Researcher: The target is a ferritin/DPS domain-containing protein from Nitrospirota: MKNKEIIDLLNQDLTGEIEAILIYMRNSFVTSQCKPSRTMEEIAKDEMRHAEKLSEMIVDLGGVPSMLHKELDFGQRGVKGYLKKLVSLEKGAIAMYKDHIEKIPDKKIRKLLTHILHEEEEHLEEFTELLKQM

The starting binder is a nanobody: QVQLAETGGGLVQPGGARTLSCAASESVLRKYSMGWYRQAPGKPRELVAEIFRSGFELYGDSLKGRFTISRDNAANTVNLQMNNLAPEDTALYYCNAKRHSRSRVTTYWGQGTQVTVSS

Co-folded model of the target and the binder:
Amino acid sequence: MKNKEIIDLLNQDLTGEIEAILIYMRNSFVTSQCKPSRTMEEIAKDEMRHAEKLSEMIVDLGGVPSMLHKELDFGQRGVKGYLKKLVSLEKGAIAMYKDHIEKIPDKKIRKLLTHILHEEEEHLEEFTELLKQM
Amino acid sequence: QVQLAETGGGLVQPGGARTLSCAASESVLRKYSMGWYRQAPGKPRELVAEIFRSGFELYGDSLKGRFTISRDNAANTVNLQMNNLAPEDTALYYCNAKRHSRSRVTTYWGQGTQVTVSS
């Protein structure tokens, strides 16, 4: 696998992280319930750290981190709708990271993506548990 | 307090097979990713296999597909099946449990079980 192909995959990951940051932060700000709002905010900070590490890796490979993102979908109005959207996003991220870990042979990159995948599984559990309490 | 108990170590002939088991509580198996690591004398500890809570499996490169990790929820164990063992597989094998929560990784280790492949 050539560096160009690896950079494209990492930029797909980064695009997802940027979307998560923006959606989680905005939904946190408009959510009045303290615990869901704080959880969305804290998880958004985890996604910022992911974006940082992905960007550093892209630059190390000679690429340029992409700041592009799709039109943002915040979910249905209300904390339950927001949490359903966040669960969906975490499931998508998990699937994407599993795929990229299998495709990318580089040990250093796989270690980074594996660490991120562990955190996304924790995020999914946190949002799912909050949703059950709603 | 998470407690992990490895069993199944011992002396093995070259080309042989062995299964290691790591006993943990039901709650640990539900909440933690589980892994097997090994450390040969004078070498750093290295990943052998990891099984995520979702069932995703990851293996160390040095193993070349000879080892299989599995989770047995009925027995409350995480098992490592090792095939075609060679002297370079001689090591102290550790089970661990990891949980990632906010930028922190919480890791618990077992005491280890020795696998010795006769030279």
């Amino acid at each position: 696998m050539k560096n160009k192909e690896i950079i494209d995959l990492l930029n797909q990951d980064l695009t997802g992280e940027i979307e998560a940051i923006l959606i989680y932060m905005r939904n946190s700000f408009v959510t009045s319930q303290c615990k869901p709002s704080r959880t969305m905010e804290e998880i958004a900070k985890d996604e910022m750290r992911h974006a940082e590490k992905l960007s550093e890796m892209i630059v190390d490979l000679g690429g340029v981190p992409s700041m592009l993102h799709k039109e943002l979908d915040f979910g249905q109005r209300g904390v339950k709708g927001y949490l359903k959207k966040l669960v969906s996003l975490e499931k998508g991220a998990i699937a994407m990271y599993k795929d990229h870990i299998e495709k990318i042979p580089d040990k250093k990159i796989r270690k980074l993506l594996t660490h991120i995948l562990h955190e996304e599984e924790e995020h999914l559990e946190e949002f799912t548990e909050l949703l059950k309490q709603m | 307090q998470v407690q992990l108990a490895e069993t199944g170590g011992g002396l093995v002939q070259p080309g042989g097979a062995r299964t290691l088991s790591c006993a943990a509580s039901e709650s640990v198996l539900r909440k933690y990713s589980m892994g097997w690591y090994r450390q040969a004398p004078g070498k750093p500890r290295e990943l052998v296999a990891e099984i995520f809570r979702s069932g995703f499996e990851l293996y160390g490169d040095s193993l070349k597909g000879r080892f299989t990790i599995s989770r047995d929820n009925a027995a409350n164990t995480v098992n490592l099946q090792m095939n075609n063992l060679a002297p370079e597989d001689t090591a102290l094998y550790y089970c661990n449990a990891k949980r990632h929560s906010r930028s922190r990784v919480t890791t618990y280790w077992g005491q280890g079980t020795q696998v010795t492949v006769s030279s």

How does it sit?

Modeller: All structures and changes in binding here are predictions, not measurements. Numbering runs sequentially along each chain.

The nanobody lies against helices. In its CDR2, Phe52 rests on target Thr114, Leu117, His118 and Glu121, with Phe56 packed nearby. Binder Ser33 and Glu50 hydrogen-bond to His118, while binder Arg53, Arg99 and Arg102 form salt bridges with target glutamates. Each trial edits the template, the best binder so far.

Researcher: What about tyrosine in place of Phe52 and serine in place of Arg53?

Modeller: The pair ranks far lower, with no reliable pose. Serine cannot reproduce arginine's salt bridges to target Glu122 and Glu125, but either edit could be responsible.

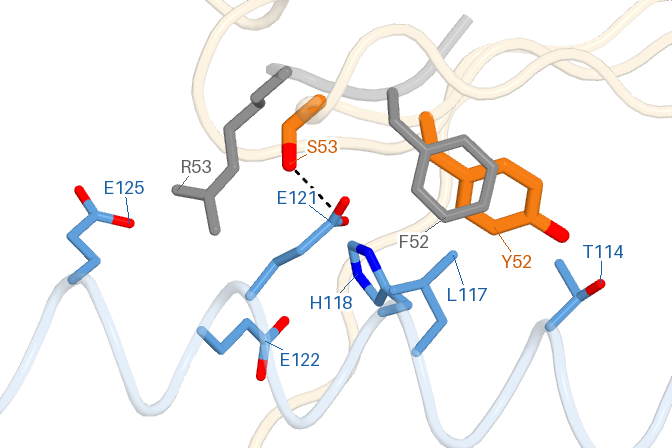
Tyrosine in place of Phe52 and serine in place of Arg53, old side chains gray and new orange, with target His118, Glu122 and Glu125 in blue. Throughout, dashed lines are the polar contacts of just the one model drawn; the discussion ignores those that don't recur across predictions.

Researcher: And isoleucine in place of Ser103, in CDR3?

Modeller: It comes out behind in the prediction. Serine lies against target Arg49, where a branched side chain may fit poorly, though the variant cannot be placed confidently.

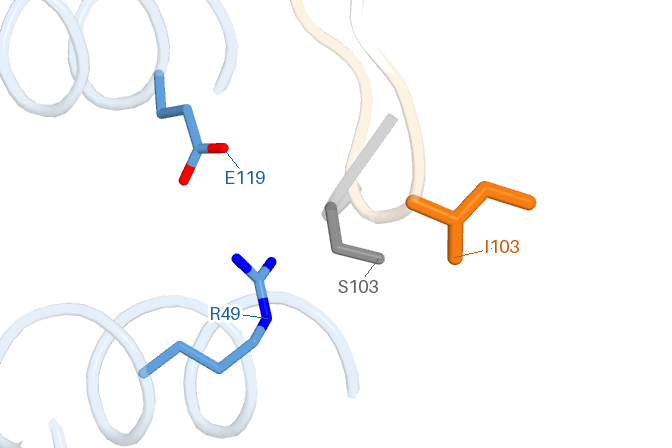
Isoleucine in place of Ser103, with target Arg49 and Glu119.

Researcher: Lysine in place of both Arg53 and Arg99?

Modeller: This ranks higher and becomes the template. Lys53 keeps the bridges to target Glu122 and Glu125, whereas Lys99 loses the one to Glu122, and some contacts elsewhere disappear. That leaves the gain unexplained.

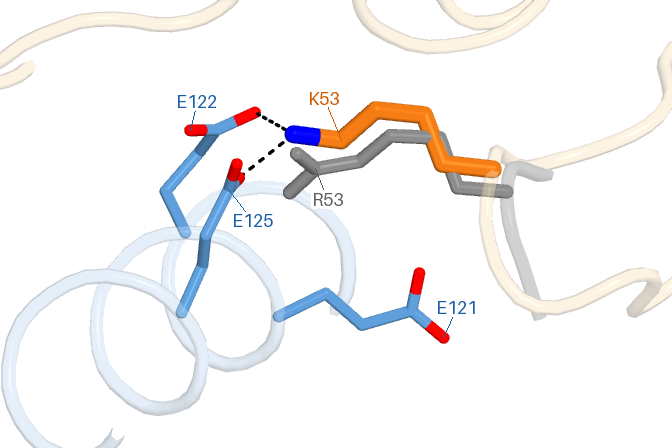
Lysine in place of Arg53, with target Glu122 and Glu125.

Researcher: Glutamine in place of Glu50, in CDR2?

Modeller: The predicted effect is negative. Similar in size but uncharged, glutamine only grazes target His118 and loses the hydrogen bond, although binder Ser33 regains its own.

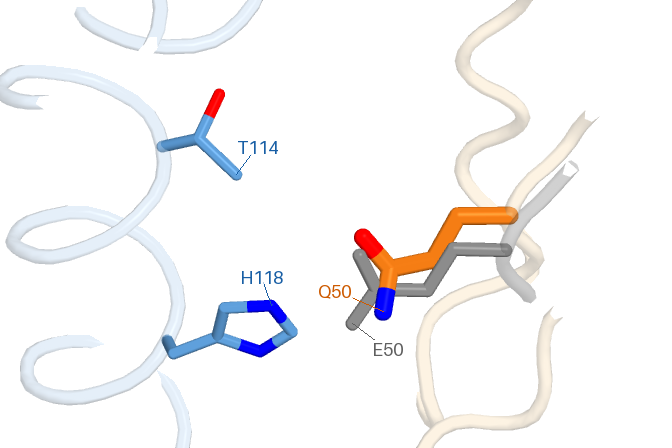
Glutamine in place of Glu50, with target Thr114 and His118.

Researcher: Aspartate in place of Glu50?

Modeller: It is predicted to be tolerated, ranking about level, so the template stays. The shorter acid also loses the bond to target His118, suggesting that charge matters more than that bond.

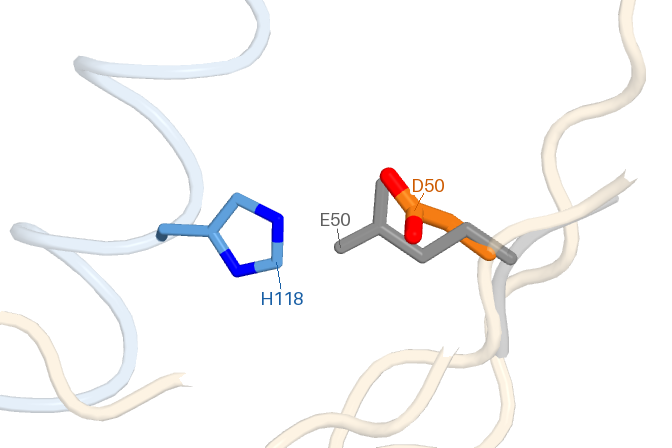
Aspartate in place of Glu50, with target His118.

Researcher: In CDR3, asparagine in place of His100 and glutamine in place of Ser103?

Modeller: Together they rank lower. Asparagine still lies against target His118, but glutamine loses Ser103's hydrogen bonds to target Arg49 and Glu119. That is a plausible cost, though the edits are not separated.

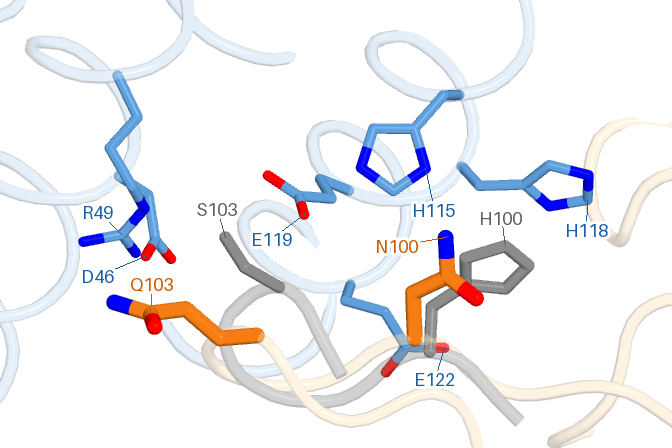
Asparagine in place of His100 and glutamine in place of Ser103, with target Arg49, His118 and Glu119.

Researcher: Arginine in place of Ser101, in the same loop?

Modeller: That is predicted to be advantageous and is carried forward. Serine has no consistent partner, whereas the long, positive arginine reaches target Glu126, probably complementing this acidic surface. Binder Lys99 also gains a bridge to target Glu122, and binder Ser54 a hydrogen bond to target Lys98.

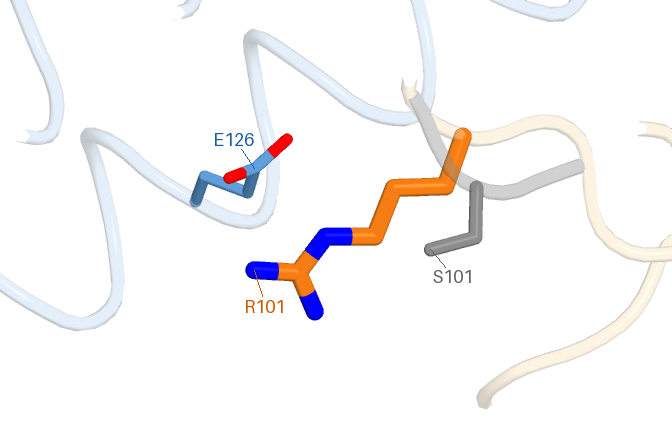
Arginine in place of Ser101, with target Glu126.

Researcher: In CDR2, tyrosine in place of Phe52 and isoleucine in place of Leu58?

Modeller: The design is much less likely to bind, by the model. Isoleucine keeps leucine's contact with target Thr114, and tyrosine keeps the ring's packing while adding a hydrogen bond to target His118. The contacts do not explain the drop.

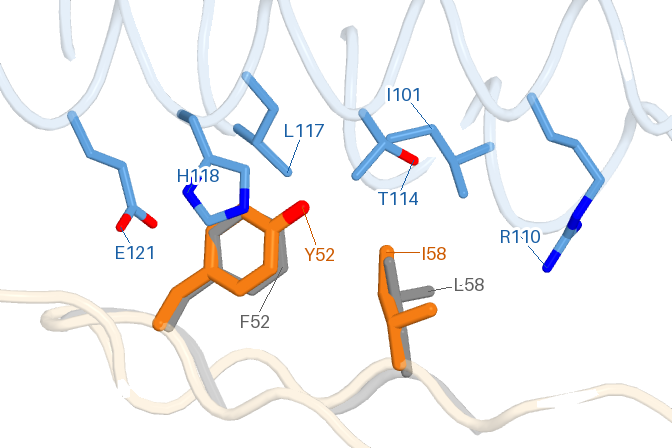
Tyrosine in place of Phe52 and isoleucine in place of Leu58, with target Thr114, Leu117 and His118.

Researcher: Asparagine in place of Arg102, in CDR3?

Modeller: The predicted effect is strongly negative. Arginine rests on target Glu42 and bridges to Asp46 and Glu126. Short, neutral asparagine merely skims the surface, and binder Lys99 loses its bridge too. Reach and charge both seem important.

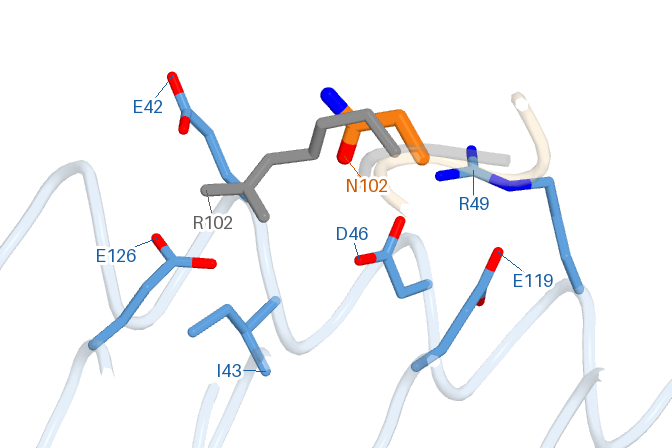
Asparagine in place of Arg102, with target Glu42, Asp46 and Glu126.

Researcher: Tyrosine in place of Ser33, in CDR1, with serine in place of Phe52?

Modeller: They come out far behind, with no dependable predicted pose. Removing the ring from target Leu117 and His118 could hurt, as could adding bulk where Ser33 just brushes His118.

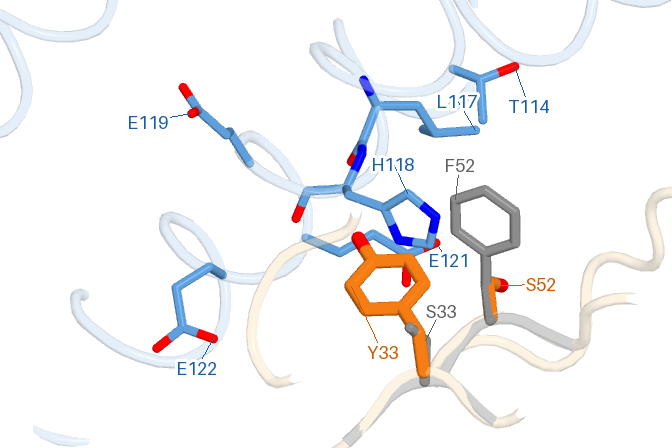
Tyrosine in place of Ser33 and serine in place of Phe52, overlaid on the template's pose, with target Leu117 and His118.

Researcher: Tyrosine in place of Lys31, in CDR1, and threonine in place of Val105, in CDR3?

Modeller: This ranks far lower. Tyrosine packs against target Glu125, which lysine only grazes, while threonine, like valine, hardly meets target His115. Losing a positive charge near an acid may matter, but neither edit is isolated.

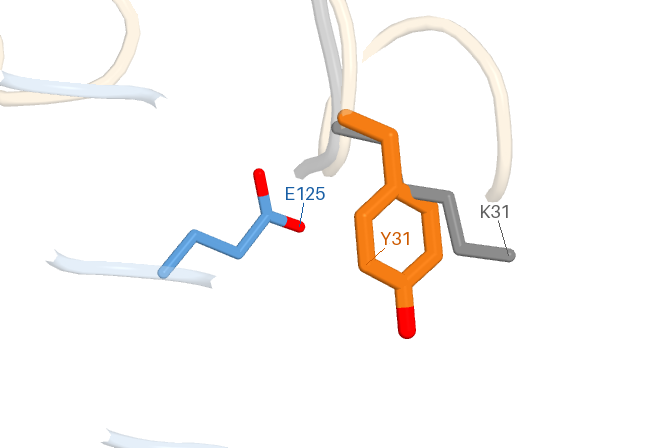
Tyrosine in place of Lys31, with target Glu125.

Researcher: Histidine in place of Glu50?

Modeller: It is predicted to be damaging. Packing against target His118 replaces the hydrogen bond, and apparently does not compensate for the missing negative charge.

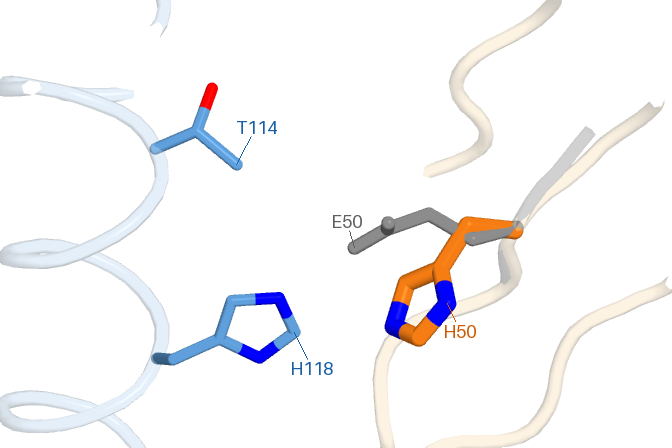
Histidine in place of Glu50, with target Thr114 and His118.

Researcher: Glycine in place of Ser103?

Modeller: Glycine comes out ahead in the prediction and joins the template. The hydrogen bond to target Arg49 goes, but the backbone bond to target Glu119 remains. Having no side chain may let the loop settle more comfortably.

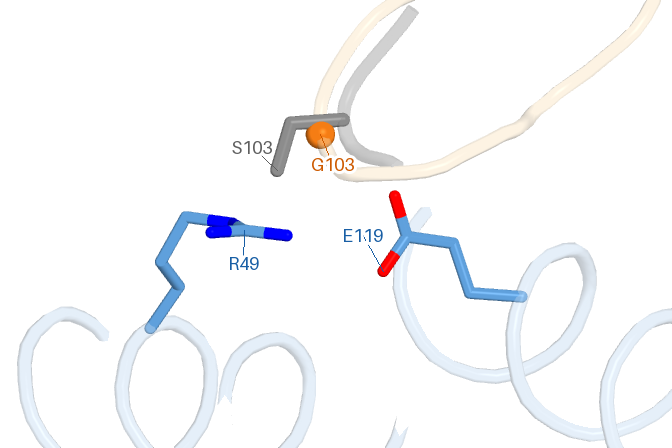
Glycine in place of Ser103, with target Arg49 and Glu119.

Researcher: Glutamine in place of Phe52?

Modeller: By the model, binding becomes much less likely. Glutamine still meets target Leu117, His118 and Glu121, even hydrogen-bonding to His118, but contact with Thr114 goes, as does binder Lys99's bridge. This patch seems to prefer a nonpolar ring to an extra hydrogen bond.

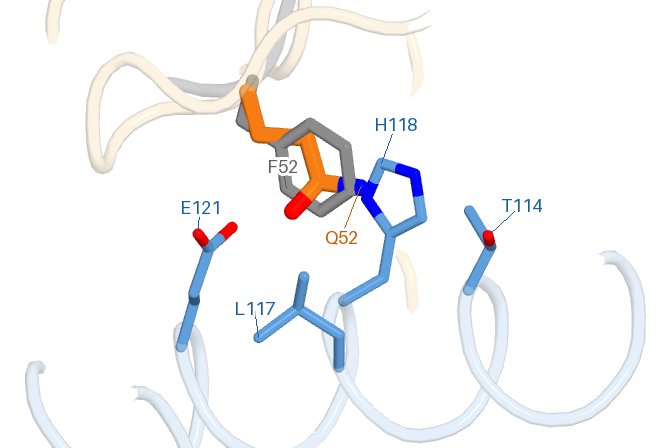
Glutamine in place of Phe52, with target Thr114, Leu117, His118 and Glu121.

Researcher: Lysine in place of Ser33, with tyrosine in place of Ser54 in CDR2?

Modeller: The pair is predicted to be very damaging. Lysine turns a glancing contact with target His118 into packing and a hydrogen bond. Tyrosine trades serine's hydrogen bond to target Glu121 for packing there and on Leu124. Either larger residue might crowd the interface.

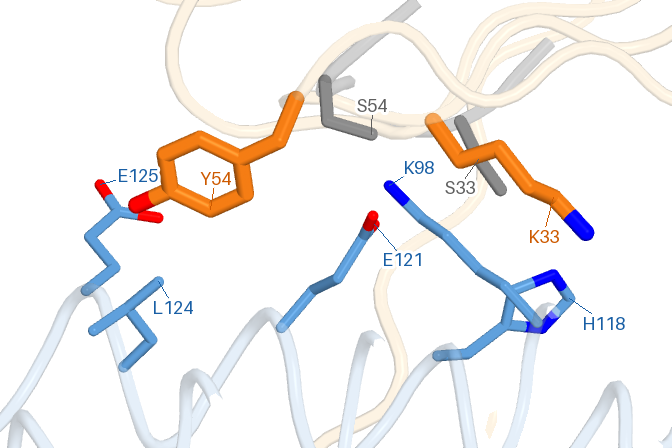
Lysine in place of Ser33 and tyrosine in place of Ser54, with target His118, Glu121 and Leu124.

Researcher: Phenylalanine in place of Gly103?

Modeller: It ranks much lower. The backbone bond to target Glu119 survives, and the ring adds contacts with the target's Arg49, His50, Lys53 and His115. These polar neighbours probably suit a bulky hydrophobic group poorly.

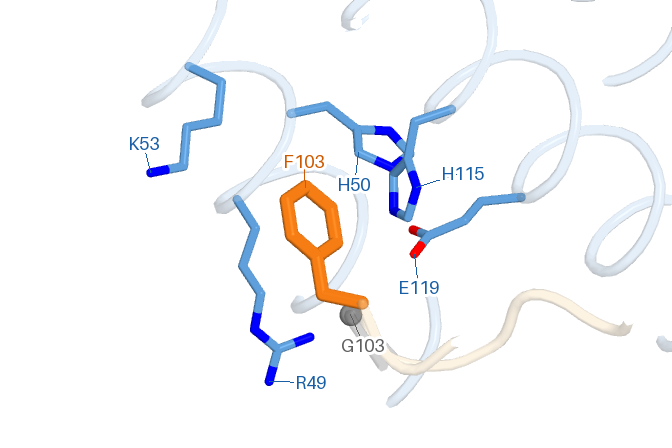
Phenylalanine in place of Gly103, with target Arg49, His50, Lys53 and His115.

Researcher: Leucine in place of Glu50?

Modeller: Leucine falls far behind in the prediction, and its pose is uncertain. It offers target His118 neither a charge nor a hydrogen-bonding group, which may explain the size of the loss.

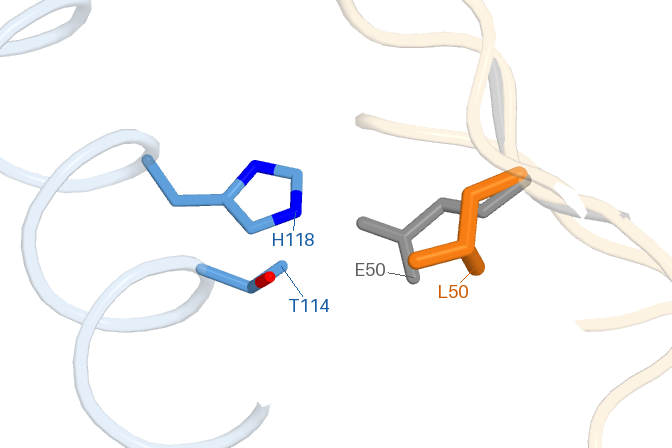
Leucine in place of Glu50, overlaid on the template's pose, with target Thr114 and His118.

Researcher: Arginine in place of Gly103?

Modeller: The predicted effect is sharply negative. The new arginine bridges to target Asp46, but binder Arg102 loses that partner, and the backbone bond to target Glu119 disappears. It also sits close to target Arg49, where like charges probably repel.

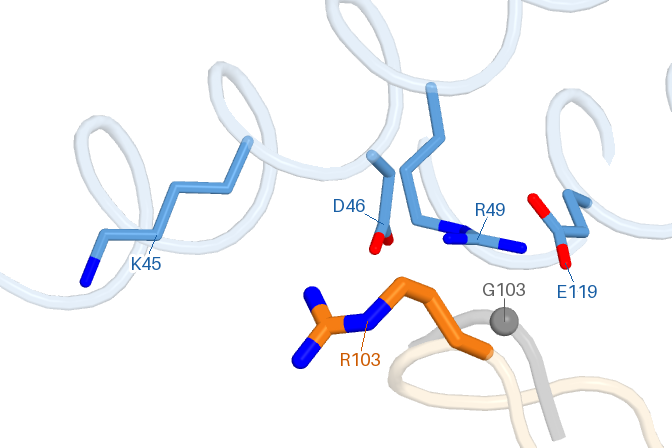
Arginine in place of Gly103, with target Asp46, Arg49 and Glu119.

Researcher: Which design ranks highest overall?

Modeller: The one with lysine in place of Arg53 and Arg99, arginine in place of Ser101 and glycine in place of Ser103. It ranks far above the start, with a confidently predicted interface: QVQLAETGGGLVQPGGARTLSCAASESVLRKYSMGWYRQAPGKPRELVAEIFKSGFELYGDSLKGRFTISRDNAANTVNLQMNNLAPEDTALYYCNAKKHRRGRVTTYWGQGTQVTVSS

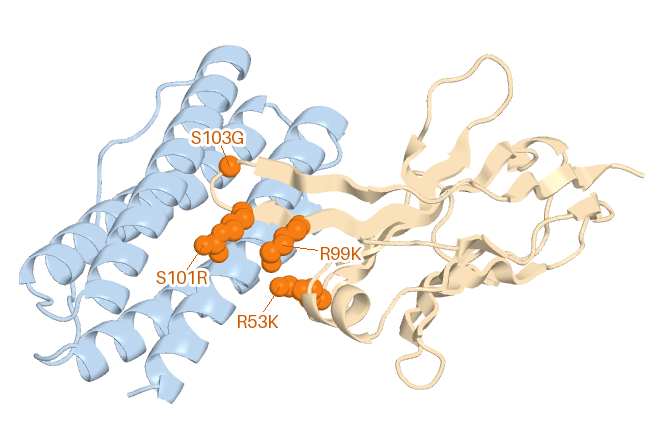
The final complex, target pale blue and binder pale orange, with side chains changed from the start as orange spheres.

Researcher: What does this target want from a binder?

Modeller: The predictions favor long, positive side chains facing its acids: binder Lys53 at Glu122 and Glu125, Lys99 at Glu122, Arg101 at Glu126, and Arg102 at Asp46 and Glu126. Around target His118, they favor phenylalanine at binder position 52 and an acid at 50. Glycine fares best at binder position 103, bonding through its backbone to target Glu119.

They disfavor bulk at 103, losing the charge at 50 or 102, and a polar replacement at 52, even where a substitute adds contacts.